Client: A lone histidine sits among the helices of my chosen site on a Lysinibacillus site-specific integrase. The sequence may cover just one domain.

Target: MRTTETYNYNITHFIQYLDEFHEVNEIEDVSTVHVKKYIQHQLNLGKKATYINTVIKSLRSFYTYLVAEEYVTLNIMARTESLCDERYAHYAHPW

My starting minibinder: DPDYNVDILERMFDRNIARLKAAAPPEGNPIVDQAEQKLEEFIEEVKEANEEEEEEDEDDDDEDPRIFNVGNLIIALFIINRAARRALREYAAQ

How do they meet?

Consultant: Every structure and binding verdict here is computed, not measured. The binder's first helix lies along the target's Thr12, Gln16 and Asp19, with binder Tyr4 hydrogen-bonded to that histidine, His13. Its third helix covers the target's Ile15, Leu66, Tyr71 and the stretch from Asn25 to Ile27.

Client: Evaluate tyrosine 4 to tryptophan, asparagine 72 to tyrosine and phenylalanine 78 to tryptophan in the binder: better, worse or equivalent?

Consultant: A far worse binder by prediction, with no reliable placement on the target. Tyr4 loses the hydroxyl it could offer His13, while Asn72, grazing target Tyr65, and Phe78, against target Ile27, both grow. Crowding is plausible, but no single substitution can be blamed.

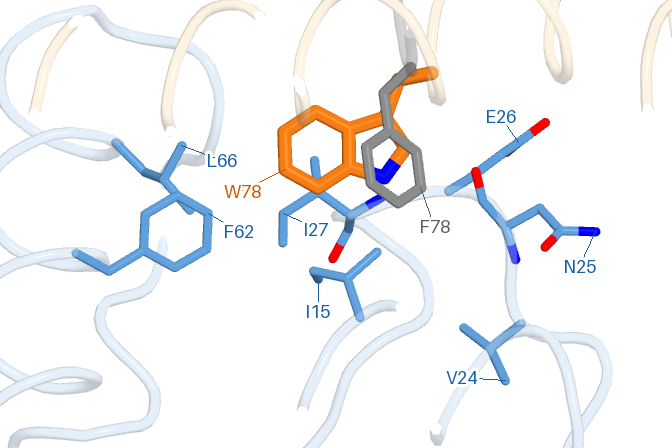
Phenylalanine 78 to tryptophan near target Asn25, Glu26 and Ile27, with the old side chain gray, the new orange and the target blue. In every panel, a dashed line is a polar contact in that particular model; a bond that most other predictions lack is treated as absent in the text.

Client: What is the expected affinity change for valine 70 to isoleucine?

Consultant: A predicted increase, making this the best design so far. Either side chain rests against target Asn8 from the third helix, and the extra carbon may fit more snugly. Elsewhere, binder Arg85 gains a salt bridge to target Glu26, while binder Asp57 loses one to target Arg2.

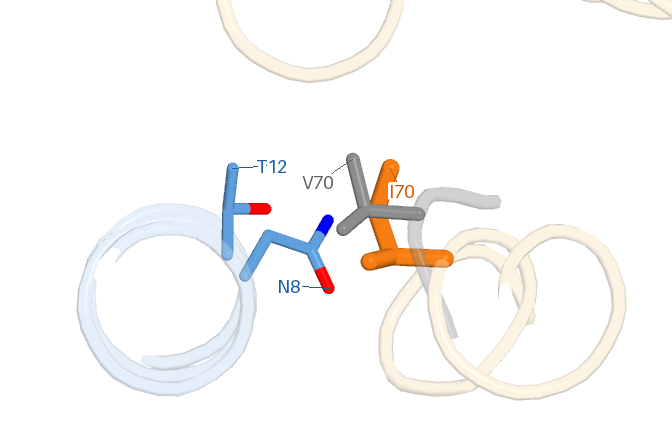
Valine 70 to isoleucine beside target Asn8 and Thr12.

Client: Any binding benefit from adding phenylalanine 68 to isoleucine?

Consultant: None, it is a predicted liability. Both residues touch target Tyr65, and the binder even gains contacts with target Thr4 and Phe62, so contacts alone don't explain it. Perhaps a flat ring suits the tyrosine better. Phe68 stays.

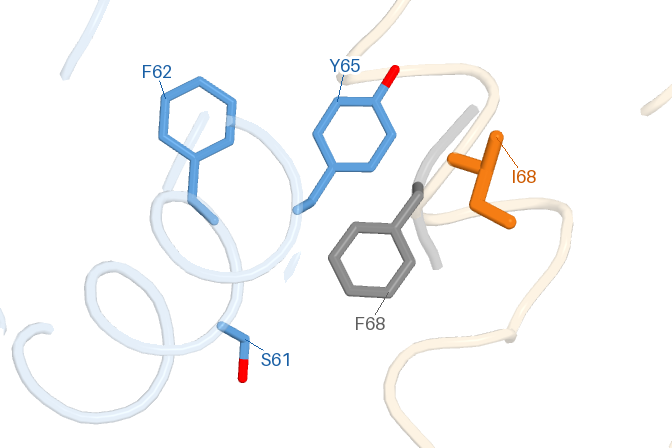
Phenylalanine 68 to isoleucine beside target Tyr65.

Client: How would you rate methionine 12 to valine, valine 32 to isoleucine and isoleucine 75 to methionine together?

Consultant: Far better in the prediction, so all three enter the best design so far. In the first helix, Val12 touches target Gln16 and Asp19, where methionine touched Ile15 and Asp19. Ile32, in the second helix, makes no lasting target contact. Met75 keeps the target's Ile27, Leu66 and Tyr71, and its flexible chain may settle better into that hydrophobic patch, though the credit can't be divided.

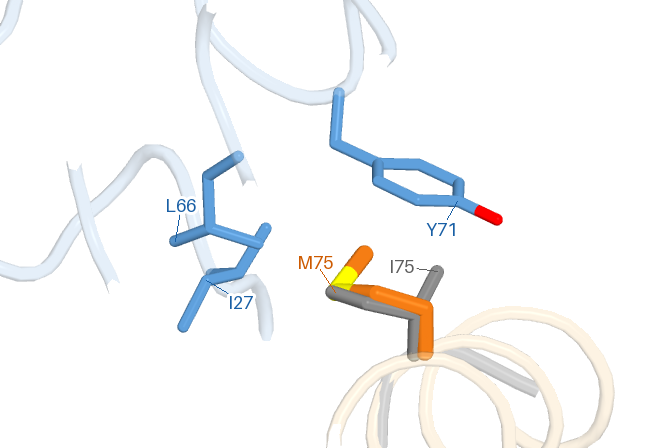
Isoleucine 75 to methionine among target Ile27, Leu66 and Tyr71.

Client: What should happen to affinity with asparagine 5 to aspartate?

Consultant: A predicted decrease, so Asn5 stays. It lies against target Asn8 and Thr12, whereas aspartate keeps only Thr12. A charge is probably harder to bury there than a neutral amide.

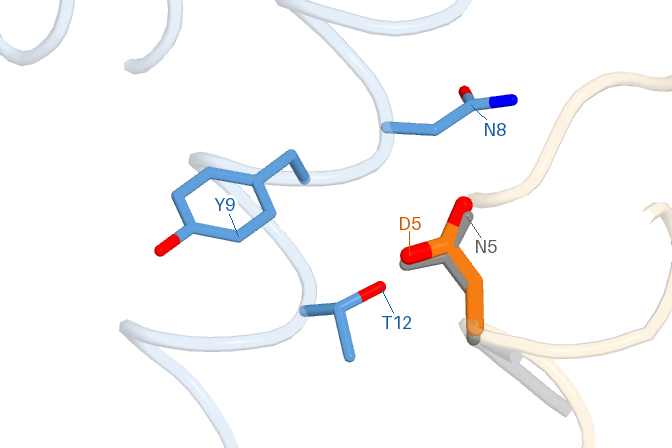
Asparagine 5 to aspartate near target Asn8, Tyr9 and Thr12.

Client: Is anything gained from tyrosine 4 to threonine, phenylalanine 13 to tyrosine and aspartate 61 to glutamine?

Consultant: No, predicted binding is far worse. Threonine gives up both the packing on target Tyr9 and the hydrogen bond to His13, probably for lack of reach. Binder position 13 loses a faint touch on target Ile15, and loop position 61 stays unengaged. Losing Tyr4 is the likeliest cause.

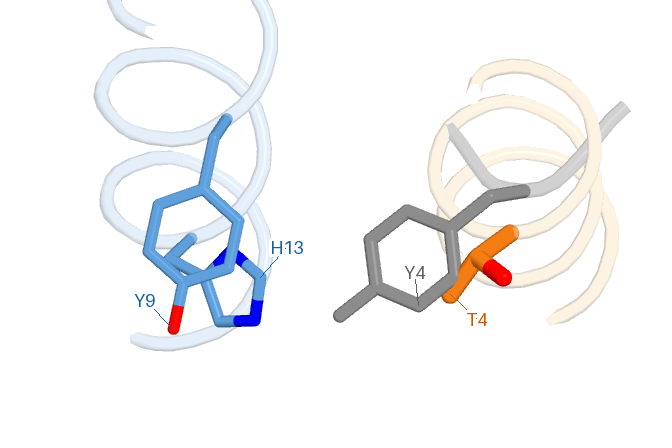
Tyrosine 4 to threonine beside target Tyr9 and His13.

Client: Evaluate asparagine 5 to aspartate combined with arginine 15 to glutamate and asparagine 16 to glutamine.

Consultant: Predicted to be far worse, with no dependable docking. Binder Arg15 forms a salt bridge with target Asp19, which Asn16 just brushes. Glutamate would put like charges together, on top of an aspartate that already fares worse alone.

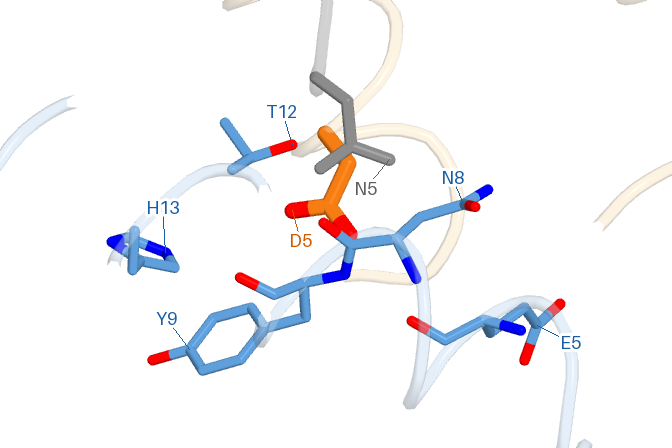
Asparagine 5 to aspartate near target Glu5, Asn8 and Thr12.

Client: What affinity change do you expect from arginine 19 to tyrosine, isoleucine 67 to valine and arginine 85 to phenylalanine?

Consultant: A large predicted decrease, and the binding arrangement becomes uncertain. Binder Arg19 pairs with target Asp19, and Arg85 with Glu26 and the backbone of Asn25. Neutral rings cannot replace those salt bridges, which may matter more than trimming Ile67, a marginal neighbor of target Thr4.

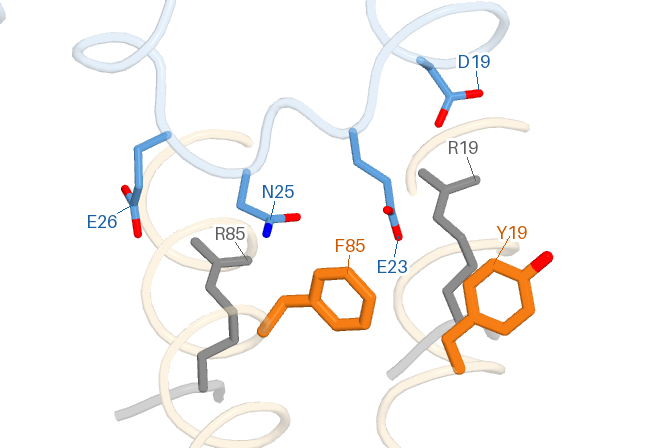
Arginine 85 to phenylalanine and arginine 19 to tyrosine, overlaid on the earlier design's pose, near target Asp19, Asn25 and Glu26.

Client: Any benefit from aspartate 62 to tyrosine, aspartate 64 to asparagine and arginine 85 to tyrosine?

Consultant: None. This mutant is predicted to bind far worse and has no trustworthy position. In the binder's loop, Asp62 has no regular partner and Asp64 touches target Thr4. Again the Arg85 bridge to target Glu26 is removed, a suggestive but unisolated link.

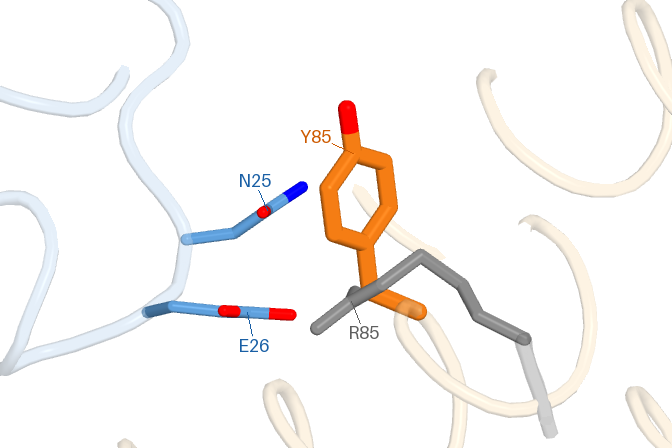
Arginine 85 to tyrosine beside target Asn25 and Glu26.

Client: Better, worse or equivalent: leucine 9 to isoleucine, aspartate 61 to alanine and arginine 82 to tyrosine?

Consultant: Far worse, the prediction says, without a convincing complex. Binder Arg82 bridges target Glu26 and Glu28, an acidic pair that tyrosine cannot neutralize. Changing Leu9's branching may also disturb its fit on target Thr12 and Ile15. Asp61 has no stable contact to lose.

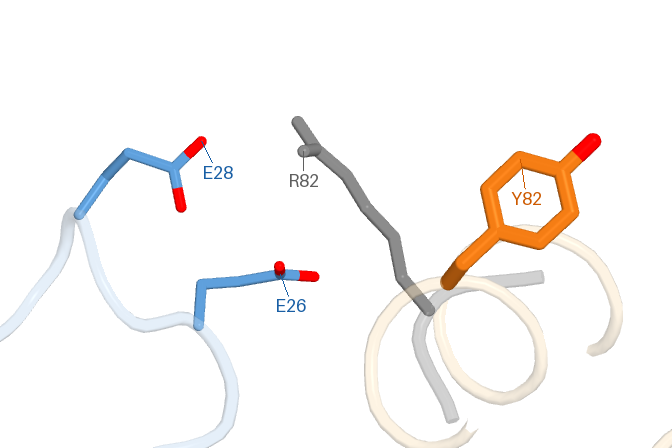
Arginine 82 to tyrosine, overlaid on the earlier design's pose, near target Glu26 and Glu28.

Client: What is the expected effect on affinity of isoleucine 74 to arginine alone?

Consultant: A large predicted drop, leaving no credible docked structure. Binder Ile74 sits against target Ile15. Arginine would presumably force a long, charged side chain into a hydrophobic spot.

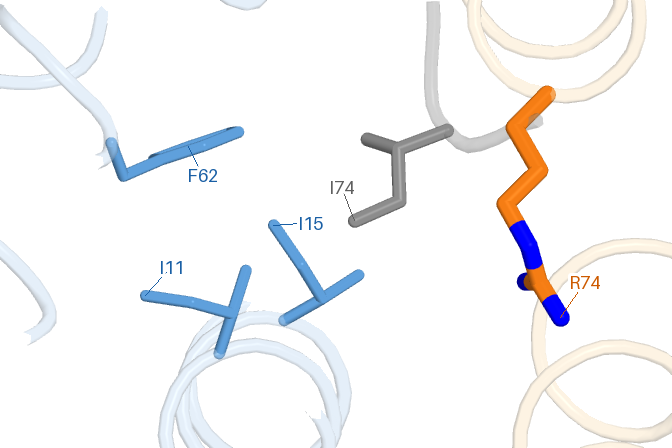
Isoleucine 74 to arginine, overlaid on the earlier design's pose, near target Ile11, Ile15 and Phe62.

Client: Does binding gain from valine 12 to lysine, isoleucine 74 to tryptophan and methionine 75 to arginine?

Consultant: No, it is predicted to suffer greatly, and the placement is unreliable. Lysine could in principle suit Val12's target neighbors, Gln16 and Asp19. But tryptophan adds bulk by target Ile15, and arginine brings charge to Met75's patch of Ile27, Leu66 and Tyr71. Either could disrupt the packing.

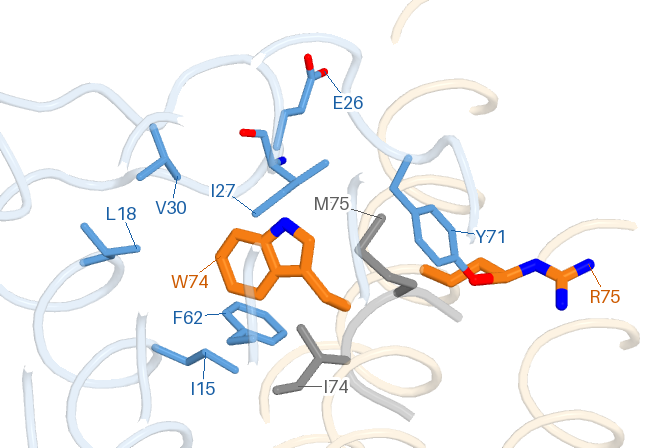
Isoleucine 74 to tryptophan and methionine 75 to arginine near target Ile15, Ile27, Phe62 and Tyr71.

Client: Evaluate asparagine 16 to lysine, isoleucine 67 to phenylalanine and glycine 71 to valine.

Consultant: A better binder by prediction, and now the best design so far. All three turn marginal contacts into substantial ones. Lys16 forms a salt bridge with target Asp19 and hydrogen-bonds to the Val24 backbone. Phe67 nestles among target Tyr7, Ile11, Ser61 and Tyr65, while Val71 supplies a side chain against Phe62 and Tyr65. Binder Arg66 also picks up target Glu5 and Asn8. Better filling and charge pairing may both contribute.

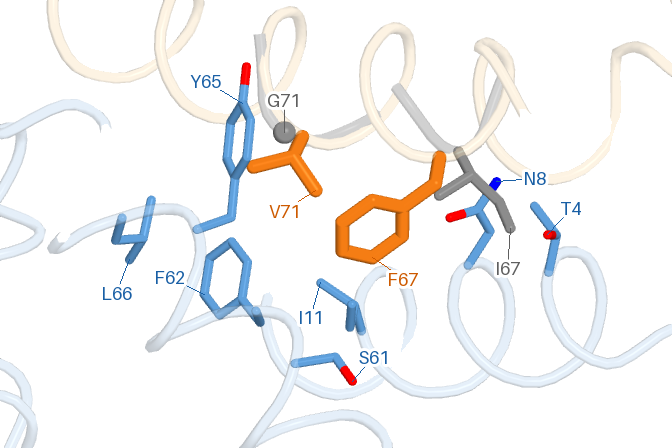
Isoleucine 67 to phenylalanine and glycine 71 to valine near target Ile11, Ser61, Phe62 and Tyr65.

Client: From there, how should affinity respond to valine 71 to threonine, isoleucine 74 to tryptophan and asparagine 81 to tyrosine?

Consultant: With a predicted decrease, so none is kept. Thr71 adds a hydrogen bond to target Tyr7, Tyr81 adds one to Asn25, and Trp74 extends to Ile27. Yet binder Arg66 loses target Glu5 and Asn8, and Asp64 loses Thr4. The added bulk may shift the helix, trading old contacts for new.

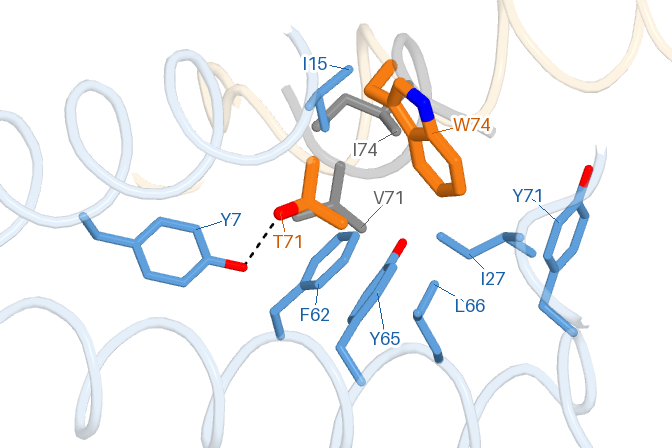
Valine 71 to threonine and isoleucine 74 to tryptophan near target Tyr7, Ile15, Ile27 and Phe62.

Client: Any benefit from aspartate 1 to serine, lysine 21 to arginine and glutamate 63 to glutamine?

Consultant: None. Predicted binding is far worse, with no well-defined complex. None of these binder residues holds a steady target contact beforehand, so the contacts offer no explanation.

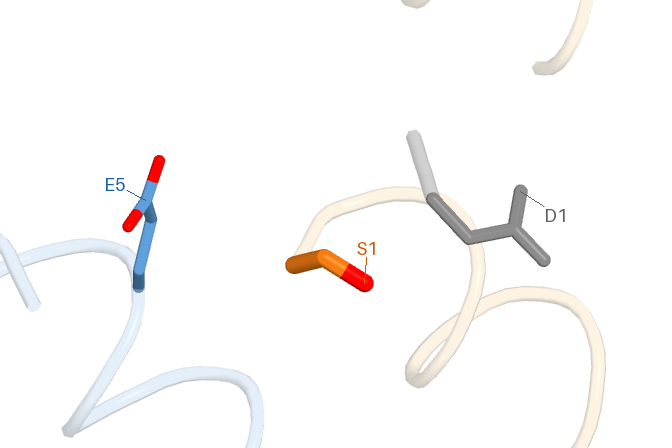
Aspartate 1 to serine, overlaid on the earlier design's pose, with target Glu5.

Client: How do you judge aspartate 61 to lysine, aspartate 64 to glutamine and isoleucine 74 to tryptophan?

Consultant: As a worse binder, in the prediction. Both loop positions let go of the target around Thr4. Trp74 keeps target Ile15 and hydrogen-bonds to Thr12 but leaves Phe62. Binder Leu9 loses Thr12 and Ile15, suggesting the ring displaces it despite new contacts elsewhere.

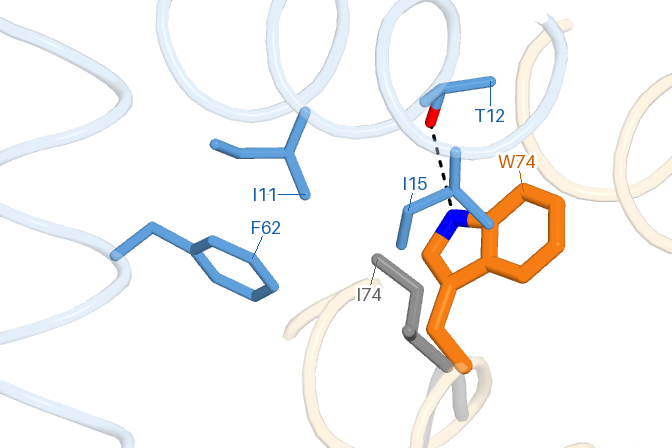
Isoleucine 74 to tryptophan near target Thr12, Ile15 and Phe62.

Client: What is the expected affinity change for aspartate 61 to histidine, arginine 66 to threonine and phenylalanine 78 to lysine?

Consultant: A large predicted decrease, with the docking unresolved. Asp61 only skims the target, but threonine cannot keep Arg66's salt bridge to target Glu5. Lysine also removes the ring covering target Val24 through Ile27. Either loss could matter.

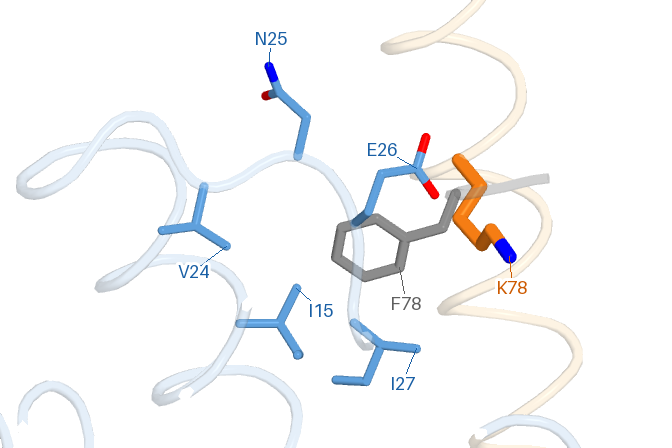
Phenylalanine 78 to lysine near target Val24, Asn25, Glu26 and Ile27.

Client: Would binding profit from asparagine 5 to isoleucine, arginine 19 to glutamine and aspartate 61 to glutamate?

Consultant: No, it is predicted to be far worse. Ile5 keeps target Asn8 but loses Thr12, Gln19 gives up target Asp19 and Glu23, and Glu61 finds no partner. Binder Tyr4 also loses its hydrogen bond to His13, suggesting that the first helix loosens at both ends.

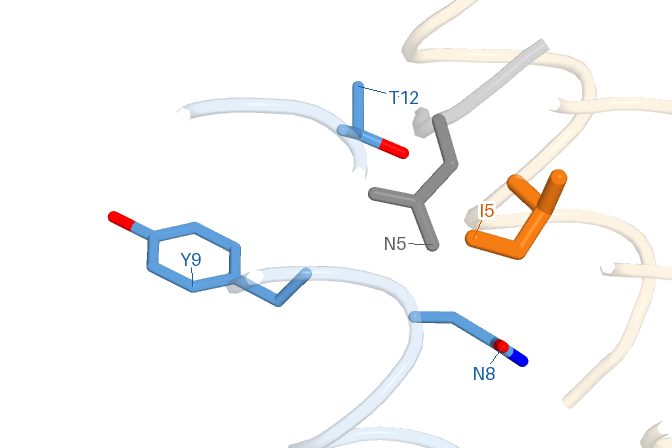
Asparagine 5 to isoleucine near target Asn8, Tyr9 and Thr12.

Client: Which design comes out best overall?

Consultant: The one carrying Val12, Lys16, Ile32, Phe67, Ile70, Val71 and Met75. It is predicted to bind far better than the start, with a confidently modelled interface.

Its sequence: DPDYNVDILERVFDRKIARLKAAAPPEGNPIIDQAEQKLEEFIEEVKEANEEEEEEDEDDDDEDPRFFNIVNLIMALFIINRAARRALREYAAQ

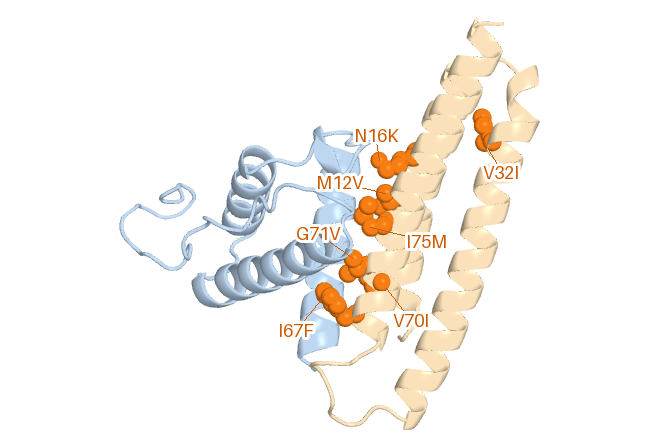
The final complex, with the target pale blue, the binder pale orange and side chains that differ from the start as orange spheres.

Client: So what does this target want from a binder?

Consultant: The predictions favor a hydrophobic third helix: Phe67, Phe68 and Val71 around target Tyr65, Ile70 on Asn8, Ile74 on Ile15 and Phe62, and Met75 and Phe78 by Ile27. They favor positive charges around it, with binder Arg15, Lys16 and Arg19 at target Asp19, Arg82 and Arg85 at Glu26, and Arg66 at Glu5. The first helix does best with Tyr4 reaching target His13, a neutral Asn5, and aliphatic residues at 9 and 12.

Avoid arginine at binder position 74, aspartate at 5 and isoleucine at 68, each predicted to hurt alone. With less certainty, since these substitutions come in groups, the predictions also disfavor tryptophan at 74, charges at 75 or 78, and removing the arginines that face the target's acidic residues.